# Substitutions in an antibody against an F420-dependent oxidoreductase

The target is a TIGR03667 family PPOX class F420-dependent oxidoreductase from Catenulisporales, possibly a single domain of it. Its site combines helices, strands and loops, with aromatic, basic and polar side chains.

Target sequence: MSDSSHVLPDPTTDFGAATRRRLREEEIIWLVTVNSAGVPQPNPVWFLWEPDENDEWGDGSFLIFHKDNAARLRSMRERPTVALHFDGGVHDLEVMVFTGDVEFLAADHPGAGDVPDFEAKYRARAEKYFKTTVGEAMAPYSVATRIRPAKARGF

Starting antibody Fv: VH: EVQLVESGGGLVRPGRSLRLSCTVSGFIISIFVMSWVRQAPGKGLEWISFIANSFYLGTKEYAASVKGRFTISRDDSKNIAYLQMNSLKTEDTAVYYCTRGVPDPNGDSINTAMEVWGQGTTVTVSS VL: DIQMTQSPSSLSASVGDRVTITCRTSQDINNFLAWYQQKPGKAPKLLIFDASHLKTGVPSRFSGSGSGTVFTLTISSLQPEDFAAYYCQQYYDSRLTFGQGTRLEIK

This is the structural model for those sequences.
């Protein structure tokens, strides 16, 4: 079996299981883009991991929403290769880094509060920290993107 | 629910100091930009200062009219923001409002629009 | 500092009128612009942020538009409670600035 057919680590390993758990459960991932001056720009973002249908390995993509005035939009349009990573070092040295290209979704894509799985994932966080709904908190985040990882690494 | 209450205003002579406090309840202050805005009698709104959220390490900015004389700070453990006002001038006479920024879930901006306002505290500087 | 100029400075109008207030900026601020309403003796109230995003609870007769250097606040059918002062404000620059205000009075 070729290792070139899957991006995520083997789901039967501890690391593979941990990767999938963090993709499902973690609420913040760091998105790293490169601006026109070549300077890396890390931003913490909300995300939804969307596994491909009928993919037993669980490969898939990140759904991320951006404000229509975010400087990183131009960066991602001109230089679509980005990195994503979780915080590390808090729980037993788990390190996870992804690299992939940004795809901008249609202008009429549903907002964050209208994607059921995204709304469900962030409902408690929106109430706890912002005292509002996901739809209200993310209303300015009208630009939907998908990032399909080409590489995943960590330990 | 969500509230901001300013205190510490009063009548002072020019050259003296005052410390304004903004006590907050109903939210976790550390993830929001906090700002001070003043309004002199019969005049419009003037932004004074903001202190950024923890993601931006509490970066501070000041209007030119107060820079070097006023200091903004926050104590997130007590849910309080402060404005220390030194070397007060008669033109500092105003109602001072404390504000909290709009939600910024991804921390995209060091500052934001001002969503929640206190009722204000009056500072009068006269000889 | 970015200069913010509102027009008109004052306006008289009747209930039911459509009212437009313009804010012009001395440089491009993308859409980092908010509109506030202030009634006498009261703290300001946020109406619109990011140029066109209506804050929850603000009536739908209020709308905002524009980007770059010219922005408008529109009230489609004026109500008695809408007579107030209105301010635009930019938060693009590290130092924030307000417009000088527009007073909307009953005719």
């Amino acid at each position: 079996m070729s290792d070139s057919s899957h991006v995520l680590p083997d789901p039967t390993t501890d690391f593979g299981a941990a990767t999938r758990r963090r993709l499902r459960e973690e609420e913040i991932i760091w998105l790293v883009t490169v601006n026109s001056a070549g300077v890396p720009q890390p931003n913490p973002v909300w995300f939804l991991w969307e596994p491909d249908e009928n993919d037993e390995w669980g490969d898939g993509s990140f759904l991320i929403f951006h404000k229509d005035n975010a400087a990183r939009l131009r960066s991602m349009r001109e230089r679509p290769t980005v990195a994503l990573h979780f915080d590390g070092g808090v729980h037993d040295l788990e390190v996870m880094v992804f690299t992939g290209d940004v795809e901008f979704l249609a202008a009429d894509h549903p907002g964050a509060g209208d994607v059921p799985d995204f709304e469900a994932k962030y409902r408690a966080r929106a109430e706890k920290y912002f005292k509002t709904t996901v739809g209200e908190a993310m209303a300015p985040y009208s630009v939907a993107t998908r990032i399909r990882p080409a590489k995943a690494r960590g330990f | 629910e969500v509230q901001l209450v300013e205190s510490g205003g009063g009548l002072v002579r020019p050259g003296r100091s005052l410390r304004l406090s903004c006590t907050v309840s109903g939210f976790i202050i550390s993830i929001f930009v906090m700002s001070w805005v003043r309004q002199a009698p019969g005049k419009g709104l003037e932004w004074i200062s903001f202190i950024a959220n923890s993601f931006y390490l509490g970066t501070k900015e000041y209007a030119a009219s107060v820079k070097g004389r006023f200091t903004i700070s926050r104590d997130d453990s007590k849910n309080i923001a402060y404005l220390q006002m030194n070397s007060l001038k008669t033109e500092d006479t105003a109602v001072y409002y404390c504000t909290r920024g709009v939600p910024d879930p991804n921390g995209d901006s060091i500052n934001t629009a001002m969503e929640v306002w206190g009722q204000g505290t009056t500072v009068t500087v006269s000889s | 500092d970015i200069q913010m100029t509102q027009s008109p400075s004052s306006l008289s109008a009747s209930v039911g009128d459509r009212v437009t207030i313009t804010c012009r900026t001395s440089q491009d601020i993308n859409n980092f612009l908010a509109w506030y309403q202030q009634k006498p003796g009261k703290a300001p109230k946020l109406l619109i942020f990011d140029a066109s995003h209506l804050k929850t609870g603000v009536p739908s007769r209020f709308s905002g538009s524009g980007s770059g250097t010219v922005f408008t606040l529109t009230i489609s059918s004026l109500q008695p409670e809408d007579f107030a002062a209105y301010y635009c404000q930019q938060y693009y620059d590290s130092r924030l600035t307000f417009g000088q205000g527009t007073r909307l009075e009953i005719k």

Every structure and binding outcome here is computed rather than measured. The prefixes H: and L: mark the antibody's heavy and light chains, each numbered sequentially, and unprefixed residues belong to the target. Each step modifies the working design, the best so far, and is compared with it.

## G to H at position H:107

Does this variant retain, exceed or fall short of the starting design's predicted binding? It exceeds it.

The CDR-H3 glycine has no steady contact, whereas histidine brushes P44 and Y141. H:D108 loses its hydrogen bond to Y141. Such light contacts explain little, though replacing glycine may also steady the loop. The substitution is kept.

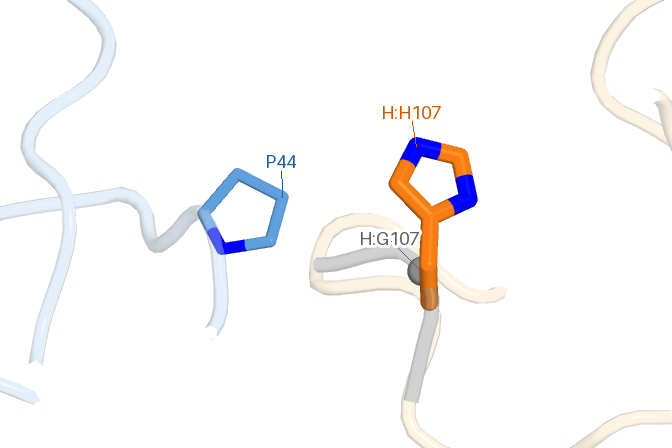
G to H at position H:107 beside P44, with the old side chain gray, the new one orange and target residues blue. Dashes in these pictures mark polar contacts in a single prediction; the text follows the consensus of the predictions, so the two can differ.

## F to H at position H:55, R to P at H:100, D to S at L:50

True or false: these substitutions change predicted binding very little. False; it deteriorates sharply.

Beforehand, H:F55 rests against W30 and P44, L:D50 grazes K67, N69 and P140, and H:R100 makes no steady contact. The variant cannot be placed reliably on the target. A more polar ring or a proline distorting the base of CDR-H3 could be responsible, but their effects cannot be separated. All three are dropped.

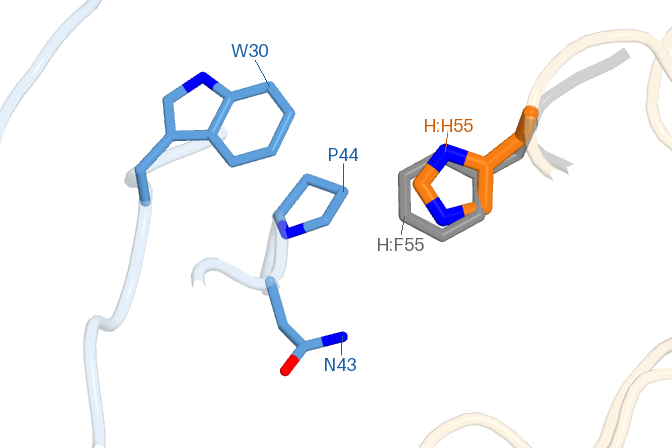
F to H at position H:55 near W30, N43 and P44, with the variant laid onto the earlier pose.

## V to L at position H:102

If we make this substitution, do we lose affinity? Yes, predicted affinity falls.

Neither side chain touches the target steadily, and H:D108 regains its hydrogen bond to Y141. The contacts do not explain the decline. Valine stays.

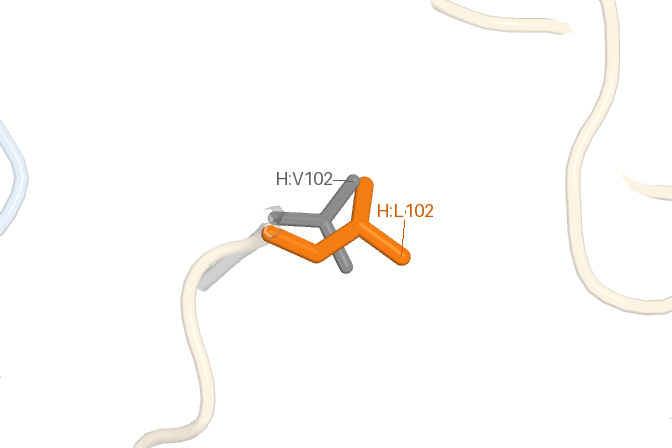
V to L at position H:102, with no target residue close enough to draw.

## N to S at position H:53, V to L at H:102, L to P at L:96

Determine whether this variant retains, exceeds or falls short of the working design's modelled binding. It exceeds it.

None of these positions has a steady contact before or after. Elsewhere, H:S109 gains a hydrogen bond to K67 and H:F55 leaves W30, suggesting an indirect shift of the loops. H:L102 was unfavorable alone, so its companions probably compensate for it or change its effect. All three are kept.

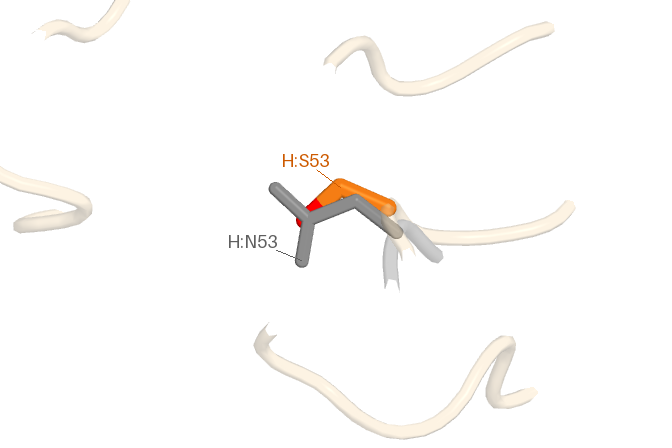
N to S at position H:53, with no target residue close enough to draw.

## N to V at position L:30

True or false: this substitution changes computed binding very little. True.

Both residues only skim N69 from CDR-L1, so the polar amide apparently contributes little in this arrangement. The working design keeps asparagine.

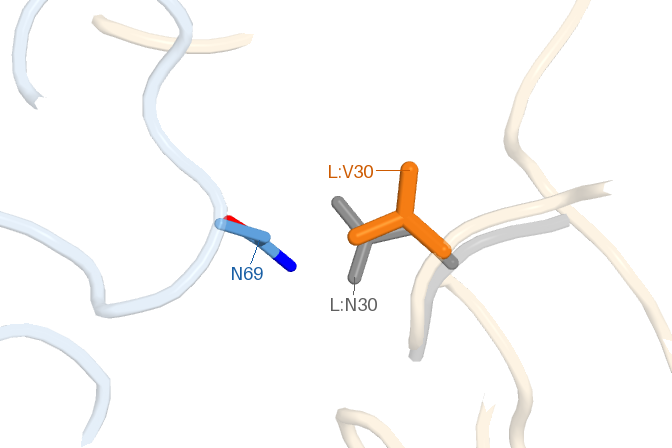
N to V at position L:30 beside N69.

## I to M at position H:31, F to Q at L:32

Does making this pair cost affinity? No, the model predicts a gain.

In CDR-H1, methionine lies against Y129 and F130 as isoleucine did, and its flexible chain may fit the rings better. Glutamine at L:32 retains only a trace of phenylalanine's contact with N69. L:N31 lets go of D68 and N69, while L:N30 forms hydrogen bonds with N69 involving both backbones. Neither substitution can be credited alone, and both are kept.

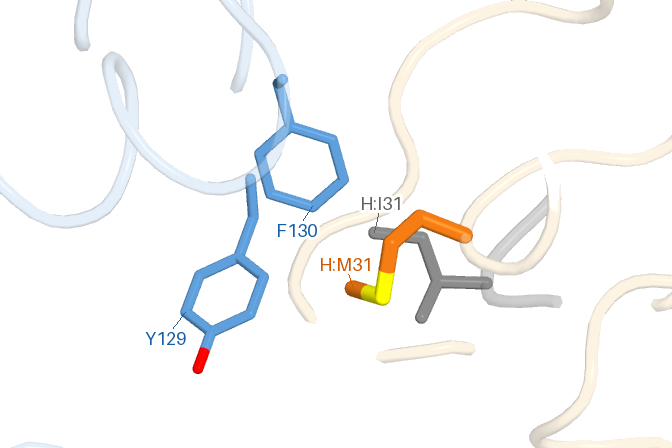
I to M at position H:31 beside Y129 and F130.

## R to N at position H:100, N to S at H:106

Does this variant match, exceed or fall short of the working design's predicted binding? It falls short.

Position H:100 loses a faint contact with F130. Serine at H:106 preserves the contacts with V45 and Y141, but hydrogen bonds to the backbone of P44 instead of W46. H:D108 trades packing on Y141 for a hydrogen bond. Asparagine's longer reach may suit H:106, although the other substitution could also be responsible. Both are dropped.

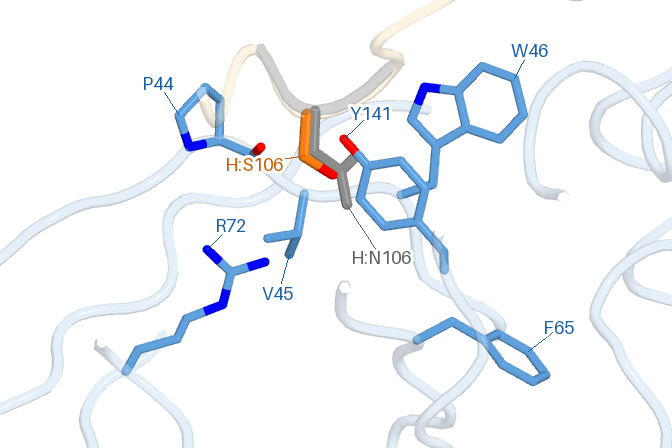
N to S at position H:106 among P44, V45, W46, F65, R72 and Y141.

## F to E at position H:27, D to Q at H:108, N to T at L:30

True or false: modelled binding hardly changes with these substitutions. False; it becomes far worse.

Glutamate at H:27 meets K131 more fully than phenylalanine did, but H:I28 leaves Y129. Neutral glutamine at H:108 reduces the salt bridge with R72 to a hydrogen bond. Threonine at L:30 loses the hydrogen bonds to N69, while L:N31 bonds again to D68 and N69. The missing charge is a plausible cause, though not isolated here. None is kept.

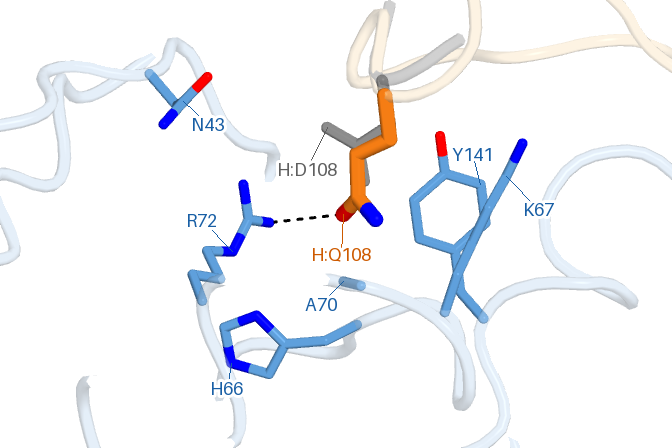
D to Q at position H:108 among N43, H66, K67, A70, R72 and Y141.

## P to H at position H:105

If we put histidine here, do we lose affinity? Yes, computed affinity falls.

This CDR-H3 proline nestles among W46, F130, A137, M138 and Y141. Histidine loses M138 and adds a backbone hydrogen bond to Y141. H:N106 and H:F55 gain contacts, but H:P103 leaves A137 and H:D104 loses its bonds to K67 and Y141. The largely hydrophobic pocket seems to prefer a compact ring that also constrains the loop. Proline stays.

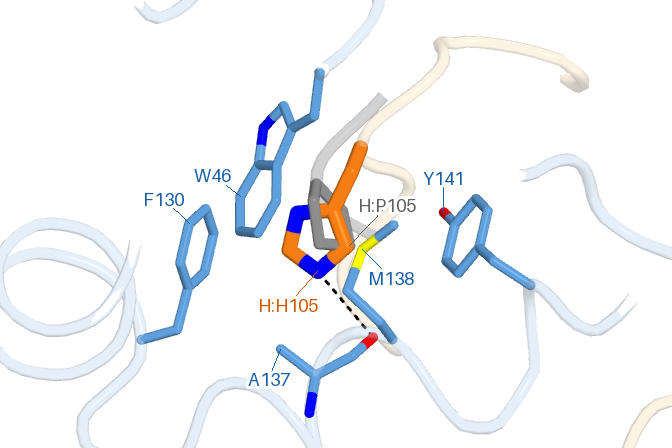
P to H at position H:105 among W46, F130, A137, M138 and Y141.

## D to Y at position L:50

Determine whether tyrosine preserves, improves or weakens predicted binding. It weakens it.

The CDR-L2 aspartate only grazes N69 and P140. Tyrosine presses against D68 and P140 and hydrogen bonds to D68, while nearby residues gain contacts with E136 and A139. However, L:N30 loses its bonds to N69 and H:P103 leaves A137. The bulky ring may displace more useful contacts than it creates. Aspartate stays.

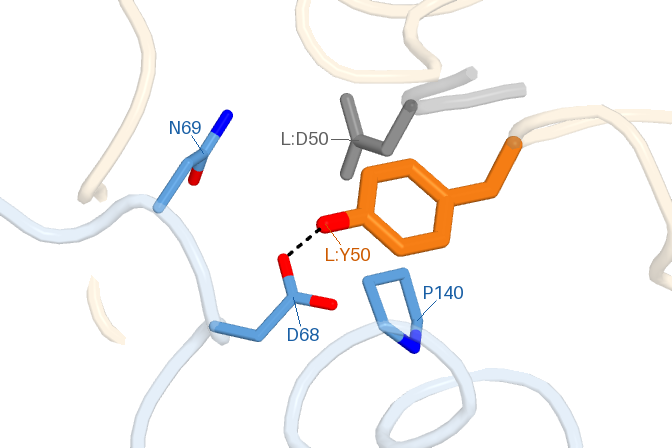
D to Y at position L:50 near D68, N69 and P140.

## G to P at position H:26, S to D at H:109

True or false: this pair changes computed binding very little. False; it improves.

Proline settles against K131, which glycine scarcely reached. Aspartate turns serine's hydrogen bond with K67 into a salt bridge, giving that lysine a second acidic partner alongside H:D104. Either substitution or both could supply the gain, and both are kept.

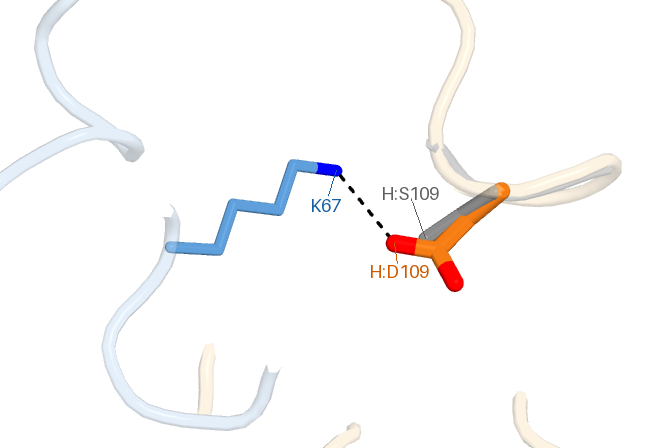
S to D at position H:109 beside K67.

## P to A at position H:26, F to W at L:49, D to Y at L:50

Do we lose affinity with this combination? Yes, it is predicted to fall.

Alanine gives up K131, which H:V2 now touches. Tryptophan at framework position L:49 covers A139 and P140, just as phenylalanine did. Tyrosine again hydrogen bonds to D68, while L:H53 loses its bond to D68 and L:N30 loses one to N69. The decline agrees with tyrosine's earlier result, but the other substitutions may contribute. All are dropped.

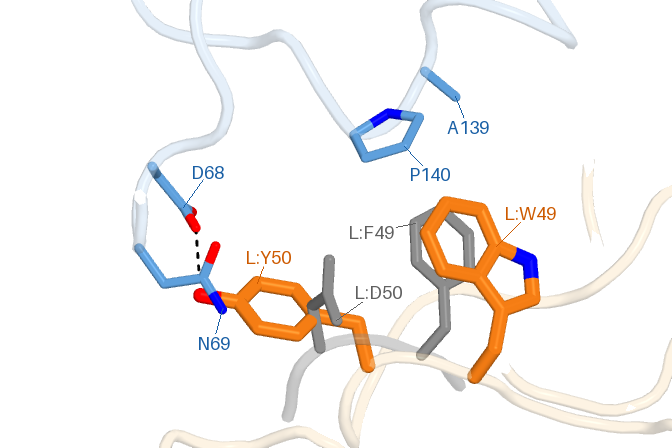
F to W at position L:49 and D to Y at L:50 near D68, N69, A139 and P140.

## F to L at position H:32, P to Y at H:105

Does this variant retain, exceed or fall short of the working design's modelled binding? It falls short.

Leucine loses phenylalanine's contact with F130, and H:M31 leaves Y129. Tyrosine at H:105 behaves much like histidine: backbone hydrogen bonds appear along the loop, but contact with M138, the H:P103 contact with A137 and the H:D104 salt bridge disappear. This suggests that larger rings unseat CDR-H3, though leucine may share the blame. Neither is kept.

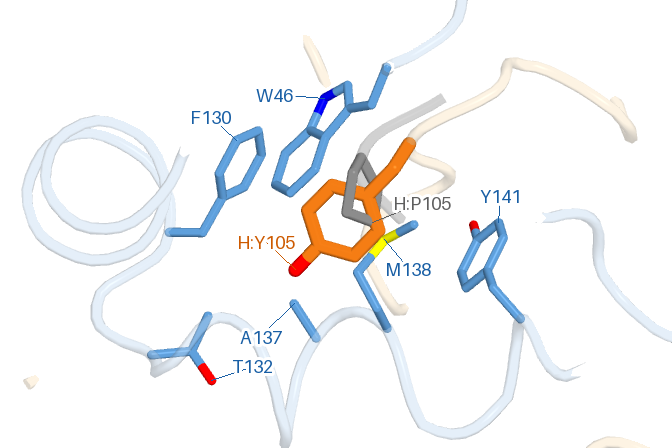
P to Y at position H:105 among W46, F130, T132, A137, M138 and Y141.

## D to S at position H:108

True or false: serine makes little difference to predicted binding. False; it deteriorates greatly.

Serine still touches K67 and hydrogen bonds to Y141, but the salt bridge with R72 is gone. Made alone, this substitution shows that aspartate matters to the prediction. Together with the glutamine variant, it points to negative charge as the reason. Aspartate stays.

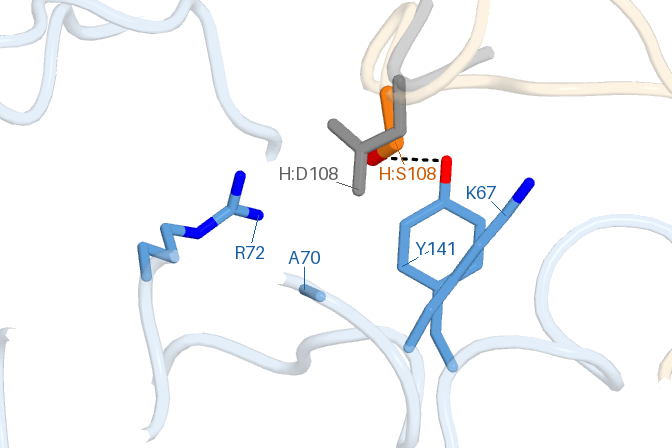
D to S at position H:108 near K67, A70, R72 and Y141.

## P to E at position H:105, D to R at H:109

If we make both substitutions, do we lose affinity? Yes, predicted affinity drops steeply.

No dependable bound arrangement emerges, so the new contacts are unknown. In the earlier pose, glutamate would bring charge into proline's hydrophobic pocket, and arginine would face the positive K67 that aspartate paired with. Either could be damaging, and both are dropped.

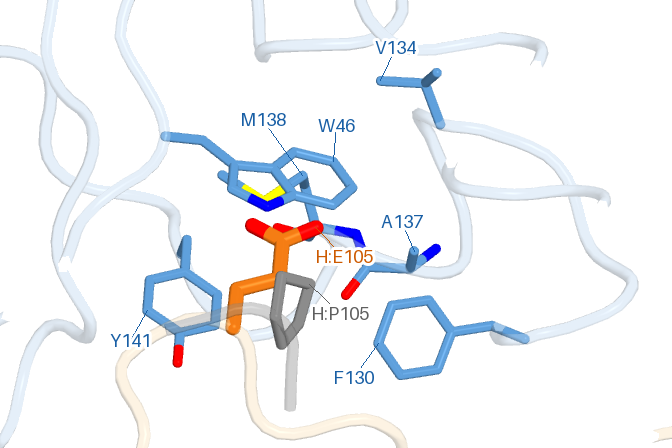
P to E at position H:105 among W46, F130, V134, A137, M138 and Y141, with the variant laid onto the earlier pose.

## The resulting design

The best design carries H:P26, H:M31, H:S53, H:L102, H:H107, H:D109, L:Q32 and L:P96. Its interface is confidently modelled, and its predicted binding is far better than at the start.

Final sequences: VH: EVQLVESGGGLVRPGRSLRLSCTVSPFIISMFVMSWVRQAPGKGLEWISFIASSFYLGTKEYAASVKGRFTISRDDSKNIAYLQMNSLKTEDTAVYYCTRGLPDPNHDDINTAMEVWGQGTTVTVSS VL: DIQMTQSPSSLSASVGDRVTITCRTSQDINNQLAWYQQKPGKAPKLLIFDASHLKTGVPSRFSGSGSGTVFTLTISSLQPEDFAAYYCQQYYDSRPTFGQGTRLEIK

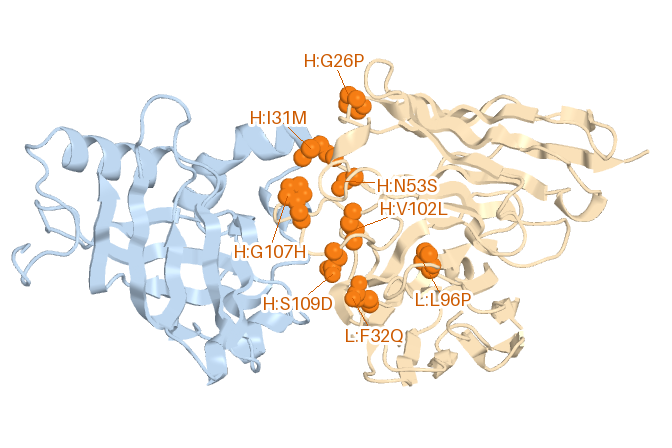
The whole final complex, with the target pale blue, the binder pale orange and side chains that differ from the start as orange spheres.

## What the target wants

The predictions favor an interface centered on CDR-H3. The firmest preferences are compact proline at H:105, in the pocket formed by W46, F130, A137, M138 and Y141, and aspartate at H:108, paired with R72. With less direct evidence, they favor aspartates at H:104 and H:109 facing K67, and asparagine at H:106 reaching the W46 backbone. Histidine is preferred to glycine at H:107.

Around this core, the favored design sets nonpolar H:I28, H:M31 and H:F32 against Y129 and F130, H:P26 against K131, and H:F55 against P44. The light chain supplies polar partners for D68 and N69 and an aromatic ring against A139 and P140.

The predictions argue against neutralizing H:108, putting larger rings at H:105 or placing tyrosine at L:50, and probably against charge at H:105 or a basic residue at H:109. Extra hydrogen bonds do not appear to repay the loss of a salt bridge or of close packing in the pocket.